# Reading a Helical Repeat Surface: Side Chains at a Minibinder Interface

## The site and its chemistry

How does a small protein hold a surface that is greasy in some places and charged in others? The target here is a tetratricopeptide repeat-containing protein from Nocardioides, or possibly one domain of it. Such repeats are built from paired helices and often serve as docking surfaces for other proteins.

Target sequence: MALDRARAASSPVALDWDASLLHNIGMVHADAGDHEAALVAFEEALEARMRIGDPARTRVARWMVGWTLRLLGETERARDIQRALKDELDAIGEVDPYVDEELALLGG

The binder is an 84-residue minibinder. Starting sequence: DDDDVDDADLERRLRELGGIPLDLSPVSRIADPAERRRAFRRYVRRRLREMTPEEAEEARARPPAGDPEALARQLRYALRILRQ

The two are predicted to dock like this:
Amino acid sequence: MALDRARAASSPVALDWDASLLHNIGMVHADAGDHEAALVAFEEALEARMRIGDPARTRVARWMVGWTLRLLGETERARDIQRALKDELDAIGEVDPYVDEELALLGG
Amino acid sequence: DDDDVDDADLERRLRELGGIPLDLSPVSRIADPAERRRAFRRYVRRRLREMTPEEAEEARARPPAGDPEALARQLRYALRILRQ
Repeated sequence: MALDRARAASSPVALDWDASLLHNIGMVHADAGDHEAALVAFEEALEARMRIGDPARTRVARWMVGWTLRLLGETERARDIQRALKDELDAIGEVDPYVDEELALLGG
Repeated sequence: DDDDVDDADLERRLRELGGIPLDLSPVSRIADPAERRRAFRRYVRRRLREMTPEEAEEARARPPAGDPEALARQLRYALRILRQ
């Protein structure tokens, strides 16, 4: 019992839940209009996703950072992130309408 | 809400699971806050209906996350959305 719990606590599932919690806290802050606090939480979620190594979920985490930066007026940083995501998606033959929408709002 | 799902039952189930960390990334990018909240509600309802008994048992047995305050904030947020 205790050994199984210790193994589960360090498992990829447990790490995924921690990353999801950080993302969810970012959503709480963004929904409240506190985009600075949202940015901190989304950056922590991105770091967690990068350690896990799931490319698709890591791209969403980067998108959330870029989205929040645009709302804070950090337009150049936001655009750089969304362009990098677009380049990555193009390289694998995928389309993400949310990236396209942000690039349109950012002037390309 | 158009689903006619019993909201009290969804809230009860969510509380019994201790406010498990839900991956909200599938709905987080919806731009309109009201639309995002509606999508969040549908997503939570779907996840709770689809959760296997094994997943539910694991969630109940899981030791507390490293930040119990973050879980509590998530639960309050989820319940607020479901009540709208």

On the target, W17, L21, I25, M27 and V28 offer nonpolar surface along one stretch of helix, while V60, W63, M64 and Y98 form a second nonpolar patch. Polar and charged groups sit among them: H23, N24, and the acids D31 and D96, with the basic residues R49 and R57 nearby. A binder has to cover the nonpolar surface without leaving the charges unanswered.

The starting design does this with two elements. A loop running from P21 to R29 lies across the target, its backbone hydrogen-bonding to target N24 at L22 and L24. Helix 4 supplies A70, L71, Q74 and Y77. Each variant below is compared with the reference, meaning the best design so far. The structures and the rankings alike come from computation; no experiment has tested any of them.

## The loop from L22 to R29, with helix 2 behind it

The first variant is R29W, in the binder's loop. It is predicted to be strongly deleterious, and the reference stays as it is. In the reference, R29 lies against target V60, W63, M64 and Y98 and forms a salt bridge with target D96. With tryptophan, the model finds no placement it can trust, so there are no new contacts to read. A likely reason is that tryptophan suits the nonpolar patch but cannot answer the charge of D96.

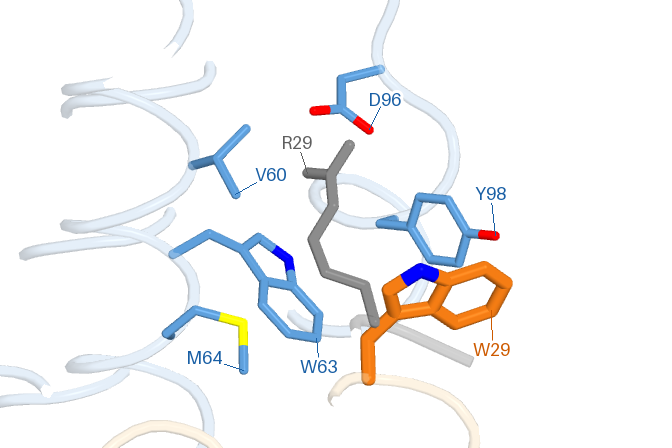
Close-up of R29W laid onto the earlier design's pose, with the old side chain gray, the new one orange, and target residues V60, W63, M64, D96 and Y98 blue. Throughout, dashed lines are the polar contacts of just the one model drawn; a bond that most other predictions lack is treated as absent in the text.

The next variant joins two substitutions, L22Y/R36V, one in the loop and one in helix 2. Together they are predicted to be neutral, and the reference is kept. Y22 retains the backbone hydrogen bond to target N24 and adds side-chain contact with the same residue. Position 36 has no lasting target contact before or after. Elsewhere, R29 loses its touch on V60 while R62 gains a salt bridge with target D18. These small trades may simply offset one another.

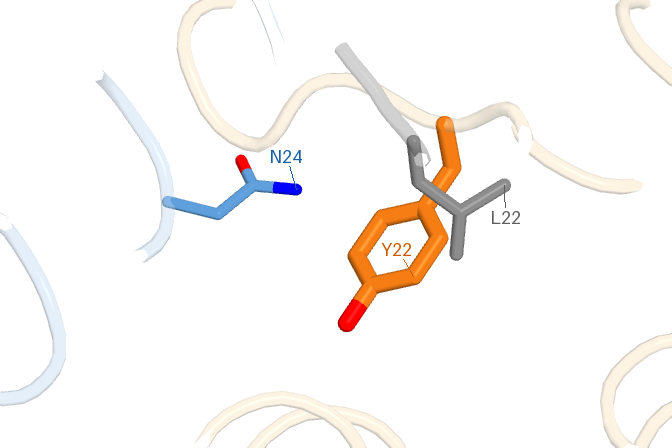
Close-up of L22Y, with target residue N24 drawn.

S28R/R36E also pairs the loop with helix 2. This variant ranks far worse, and the reference does not change. S28 had hydrogen-bonded to target H23 and rested against M27; R36 had no lasting contact. The model no longer gives a dependable pose. Arginine is much bulkier than serine, and glutamate brings a negative charge to a face near target D31, so either could be at fault. The pair cannot tell us which.

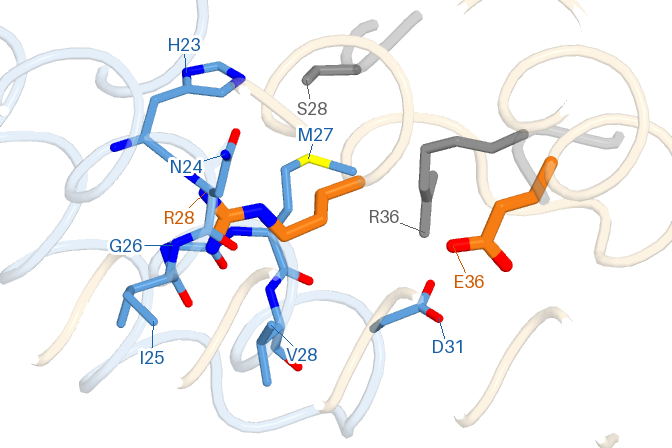
Close-up of S28R/R36E laid onto the earlier design's pose, with target residues H23, N24, I25, G26, M27, V28 and D31 drawn.

## The turn into helix 4, and the loop again

A65S changes the loop just ahead of helix 4. It is predicted to be beneficial, and it is carried forward into the reference. A65 touched nothing on the target, and S65 only grazes target D18. Elsewhere, binder A59 now rests against W17. Contacts this slight do not really account for the gain.

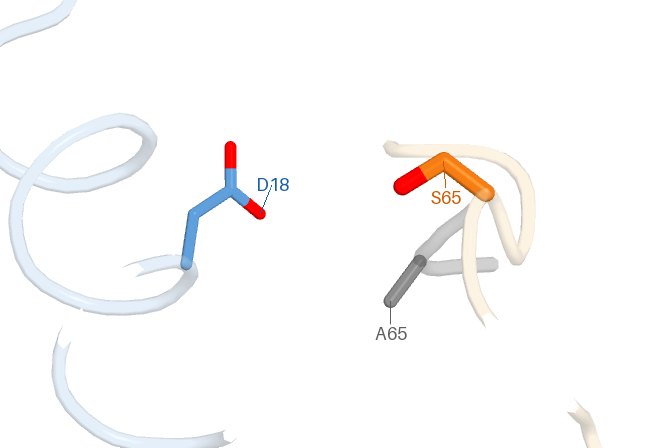
Close-up of A65S, with target residue D18 drawn.

R29V returns to the loop arginine. The variant is predicted to bind much more weakly, so the reference stands. Valine is nonpolar, like much of the patch around target W63, but it is short and uncharged. Again the model offers no reliable pose. The loss fits the idea that this position needs a partner for D96, though without a trusted structure that remains an inference.

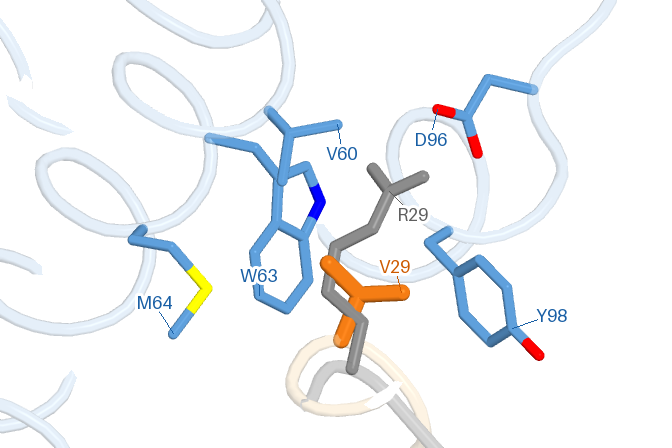
Close-up of R29V, with target residues V60, W63, M64, D96 and Y98 drawn.

V44L/G66T combines a helix 2 substitution with one in the loop before helix 4. The pair ranks better and becomes the new reference. Neither residue reaches the target before or after, and the one listed change at the interface is a loss, R29's contact with V60. The benefit may therefore arise inside the binder, but the contacts do not show it, nor do they divide the credit between the two substitutions.

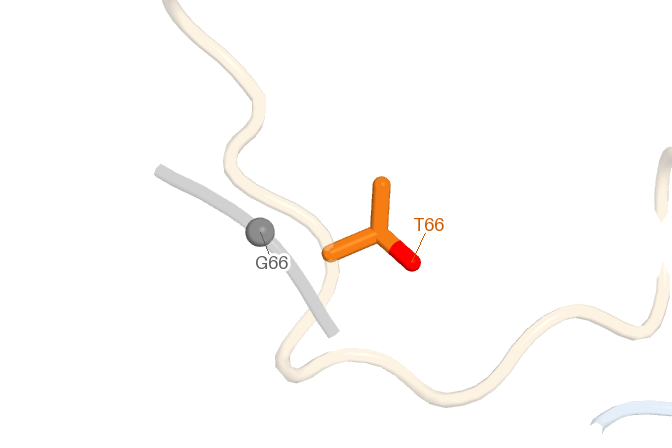
Close-up of G66T, where no target residue is close enough to be drawn.

## From the loop arginine to helix 4

R29M puts a long, flexible, uncharged side chain in the arginine's place. It is predicted to be deleterious, and is not adopted. M29 still covers target W63 and Y98, but contact with M64 and the salt bridge with D96 are gone. The loop's S25 also lets go of target H23. R36 picks up a salt bridge with target D31, and Y77 a hydrogen bond to the same acid, yet these gains do not make up the difference. The missing charge at position 29 is the simplest explanation.

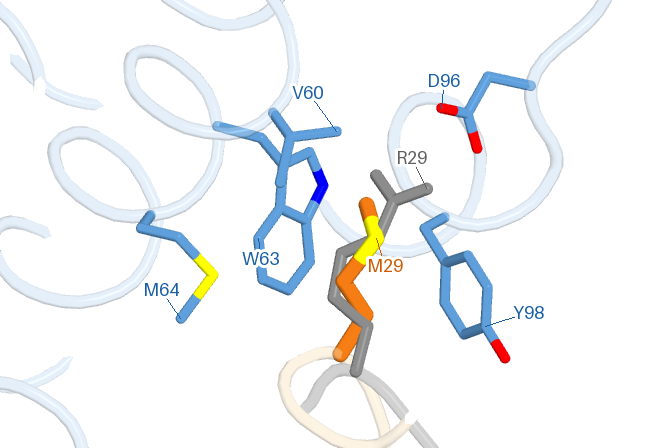
Close-up of R29M, with target residues V60, W63, M64, D96 and Y98 drawn.

A70P falls in helix 4, where A70 sits against target I25. The substitution is predicted to be strongly deleterious, and the reference remains. P70 actually touches more of the target, reaching both L21 and I25, while Y77 loses its contact with M27. Proline fits poorly within most helices because its backbone nitrogen has no hydrogen to share, so a disturbed helix may cost more than the extra contact returns.

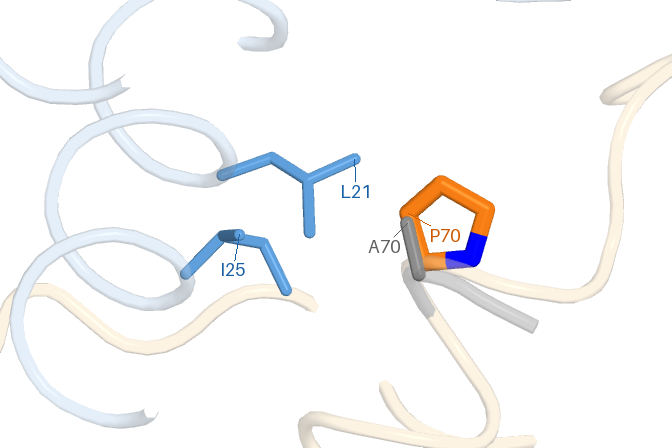
Close-up of A70P, with target residues L21 and I25 drawn.

A78L lies further along the same helix. Its predicted effect is beneficial by a wide margin, and the reference now carries L78. Direct contact explains little of this: A78 had none, and L78 only brushes target N24. Elsewhere, I20 now covers W17 and D23 meets S20, while R29 trades M64 for V60 and R80 gives up a salt bridge with D31. A larger nonpolar side chain may help steady the binder itself, though the contacts cannot confirm that.

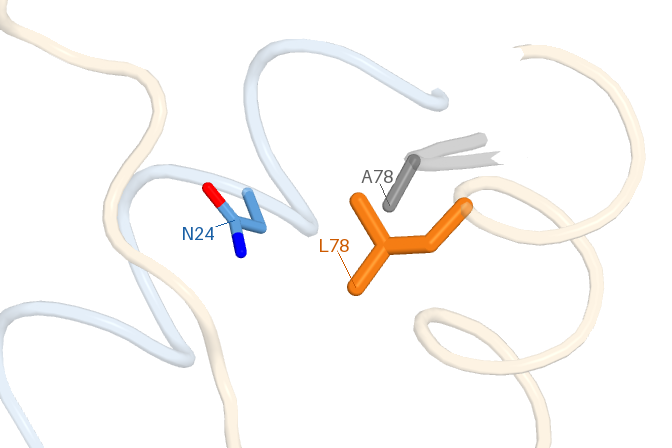
Close-up of A78L, with target residue N24 drawn.

## The helix 4 face and its neighbors

S65A restores the starting residue at position 65, now in the updated reference. The change is predicted to be neutral, and S65 is kept. Neither side chain holds a target contact. Binder R37 gains a salt bridge with target D31, without visible benefit to the ranking. Whatever serine contributed earlier is not evident in this background.

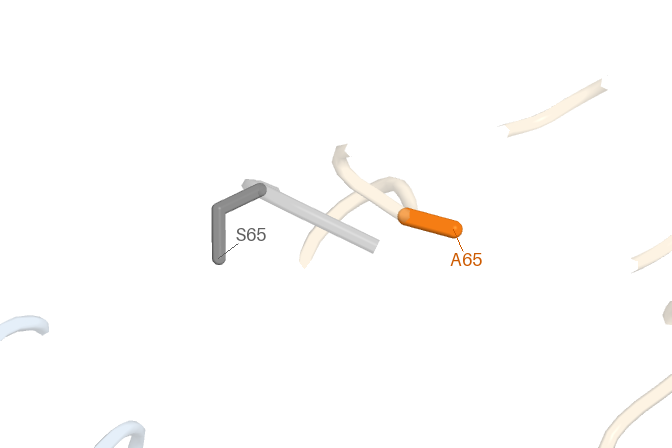
Close-up of S65A, with the old binder laid onto the new pose and no target residue close enough to be drawn.

S25T/Y77V alters the loop and helix 4 together. This variant ranks far worse, leaving the reference unchanged. S25 had used its backbone to hydrogen-bond to target H23, and had lain against it; T25 touches V60 instead. Y77 had covered M27, V28 and D31 and hydrogen-bonded to D31; V77 keeps only V28. The D23 salt bridge with target R49 disappears too. With both positions altered, the loss cannot be assigned to one of them.

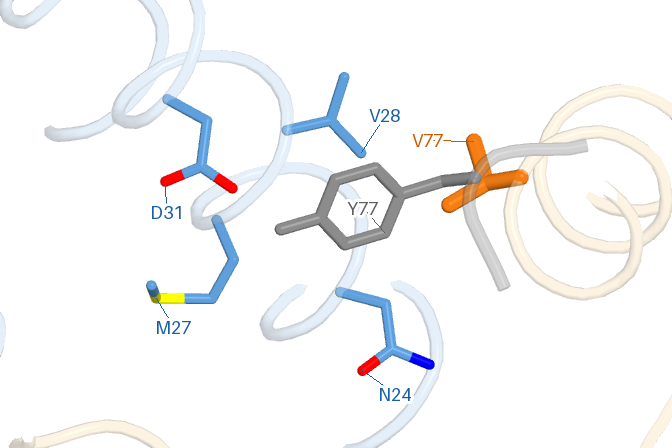
Close-up of Y77V in the S25T/Y77V variant, with target residues N24, M27, V28 and D31 drawn.

R36K, in helix 2, exchanges one positive side chain for another. It is predicted to bind more weakly, and R36 stays. In the current reference, R36 lies along target M27 and forms a salt bridge with D31. K36 only skims M27, and its bridge to D31 is absent, although binder R80 forms one instead. S25 also loses its hold on H23. Arginine's broader charged group may be better at serving M27 and D31 together.

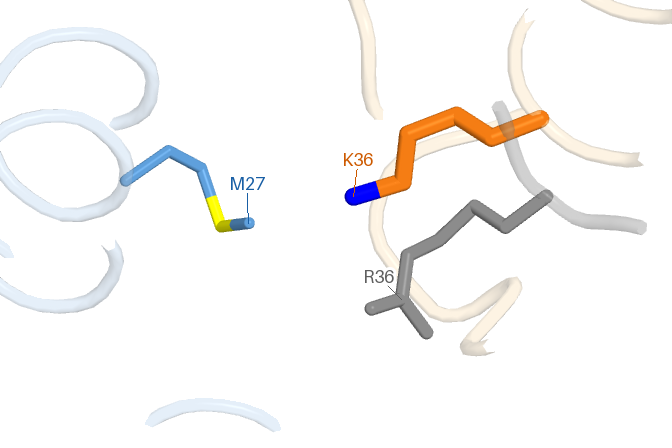
Close-up of R36K, with the old binder laid onto the new pose and target residue M27 drawn.

With L71S, a nonpolar residue of helix 4 becomes small and polar. The prediction is neutral, and the reference is retained. L71 rests on target W17 and L21, whereas S71 makes only marginal contact with L21. One might expect a penalty for uncovering nonpolar surface. Other binder residues also touch W17 and L21, which may soften the loss.

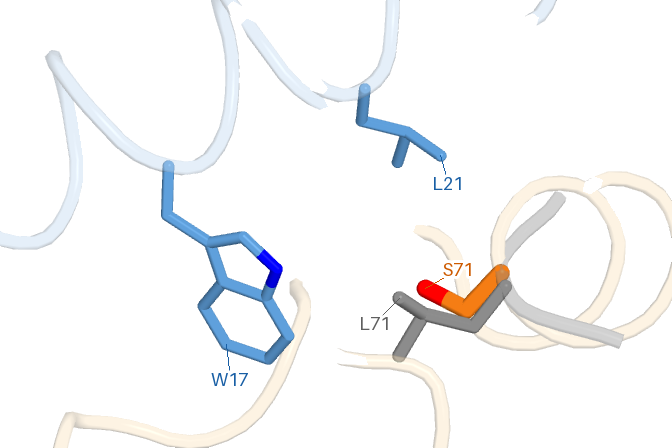
Close-up of L71S, with target residues W17 and L21 drawn.

Q74N shortens a helix 4 side chain while keeping its amide. This substitution ranks about level with the reference, which is left as it was. Q74 contacts target L21 and N24 and hydrogen-bonds to N24. N74 keeps the hydrogen bond and the contact with L21, giving up only some packing against N24. The preserved amide chemistry is a reasonable explanation.

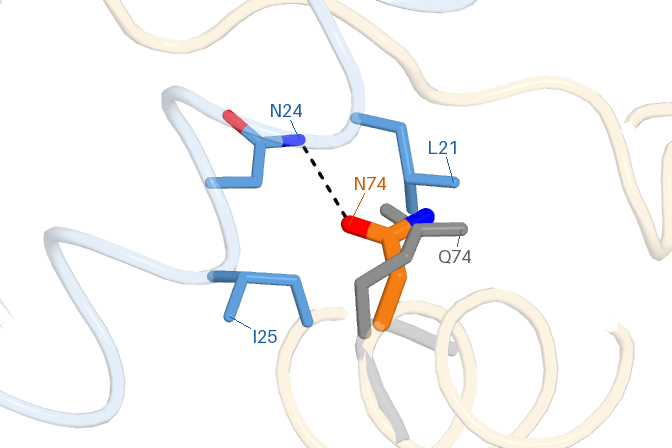
Close-up of Q74N, with target residues L21, N24 and I25 drawn.

## Further along helix 4, and the loop facing it

L78T replaces the leucine at position 78 with a smaller, more polar residue. It is predicted to be strongly deleterious, so L78 remains. The direct loss is only a faint contact with target N24. At a distance, R36 and F40 both come away from M27, and R73 from I25. Threonine may support the surrounding structure less well than leucine, but that is inferred rather than seen in the contacts.

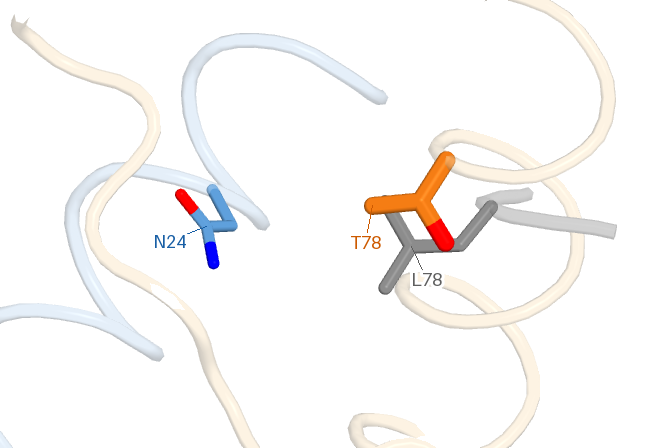
Close-up of L78T, with target residue N24 drawn.

L24Q/Y77L again changes the loop and helix 4 at once. The pair is predicted to bind far more weakly, and the reference holds. Q24 loses L24's backbone hydrogen bond to target N24 and turns up against R57. L77 still covers M27, V28 and D31 but cannot hydrogen-bond to D31 through its side chain. The whole pose shifts, and S25 parts from H23. Either substitution, or both, could be responsible.

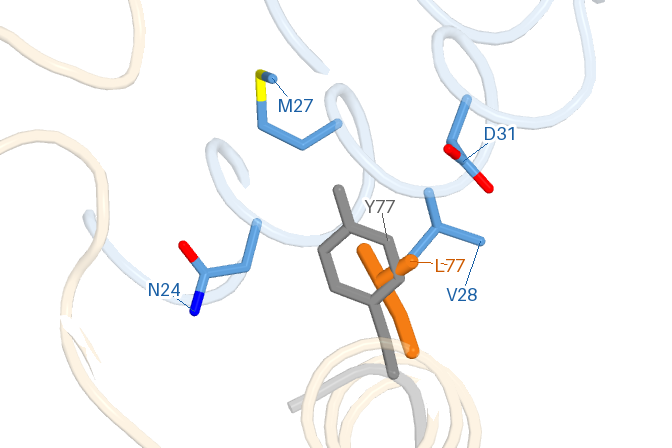
Close-up of Y77L in the L24Q/Y77L variant, with target residues N24, M27, V28 and D31 drawn.

Y77V now appears alone. On its own it is predicted to be strongly deleterious, and Y77 is retained. V77 touches V28 but loses M27, D31 and the hydrogen bond to D31; Q74's hydrogen bond to N24 goes as well. This isolates one half of the earlier S25T/Y77V pair: the valine is enough for a large loss, while the effect of S25T stays unknown. Valine has neither tyrosine's reach nor its hydroxyl.

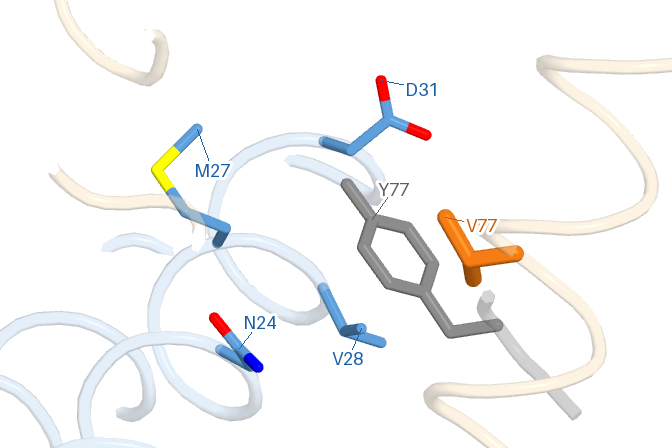
Close-up of Y77V, with target residues N24, M27, V28 and D31 drawn.

S65R tests a long, charged side chain ahead of helix 4. Its predicted effect is neutral, and S65 is kept. R65 makes only passing contact with target R5, A8, A9 and D18. Being near both an acid and another arginine, its charge may bring little net advantage.

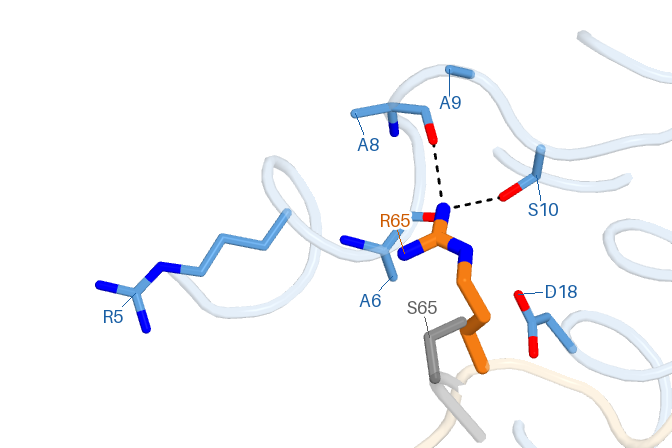
Close-up of S65R, with target residues R5, A6, A8, A9, S10 and D18 drawn.

Y77I offers a larger nonpolar side chain than valine. It too ranks far worse, and the reference keeps its tyrosine. I77 contacts V28 alone, without M27, D31 or the hydrogen bond to D31. I20 also leaves W17, and Q74 loses its hydrogen bond to N24. Added nonpolar bulk does not appear to replace an aromatic ring that carries a hydroxyl.

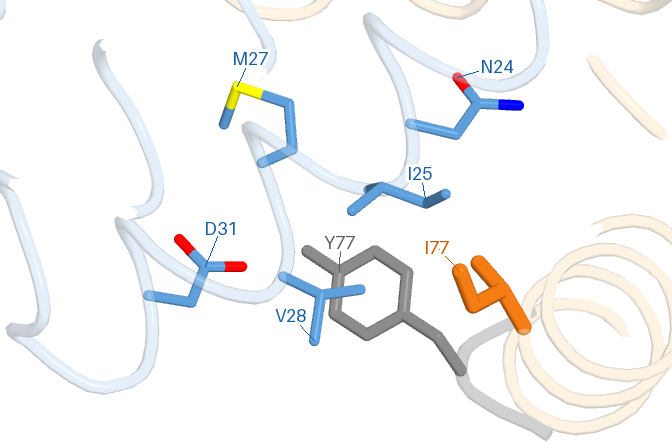
Close-up of Y77I, with target residues N24, I25, M27, V28 and D31 drawn.

## The design that results

The overall best is the reference that took in A65S, then V44L/G66T, then A78L. It is predicted to rank far better than the starting design, with a confidently modelled interface.

Final sequence: DDDDVDDADLERRLRELGGIPLDLSPVSRIADPAERRRAFRRYLRRRLREMTPEEAEEARARPPSTDPEALARQLRYLLRILRQ

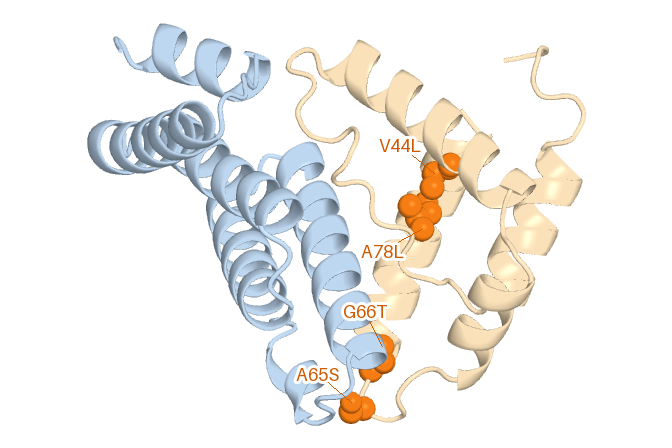
The whole final complex, with the target pale blue, the binder pale orange, and the side chains that differ from the start shown as orange spheres.

## What this target wants from a binder

The predictions favor a long, positively charged side chain at binder position 29, where it can lie over target W63 and Y98 and still pair with D96. Tryptophan, valine and methionine all rank worse there, methionine less severely. Lysine was not tried.

At position 77, they favor tyrosine, which covers M27 and V28 and hydrogen-bonds to D31. Valine and isoleucine each cause a large loss alone; leucine does so only alongside L24Q, so its own effect is less certain.

Position 36 favors arginine over lysine once it engages M27 and D31. Valine was tolerated there in the starting background, together with L22Y, when R36 had no lasting contact. Glutamate was tried only with S28R, so its part in that loss is unresolved.

Leucine is strongly favored over alanine or threonine at position 78, even though it hardly meets the target. Residues can matter without making the contacts. Proline is best avoided at position 70, within helix 4.

Other positions look more forgiving. Serine at 71 and asparagine at 74 are neutral, as are alanine and arginine at 65 in the later background, despite the earlier gain from A65S. The roles of V44L and G66T remain entangled, and S25T and L24Q were never tested alone. In sum, the predictions favor answering D31 and D96 while covering the nonpolar surface beside them, and keeping helix 4 intact.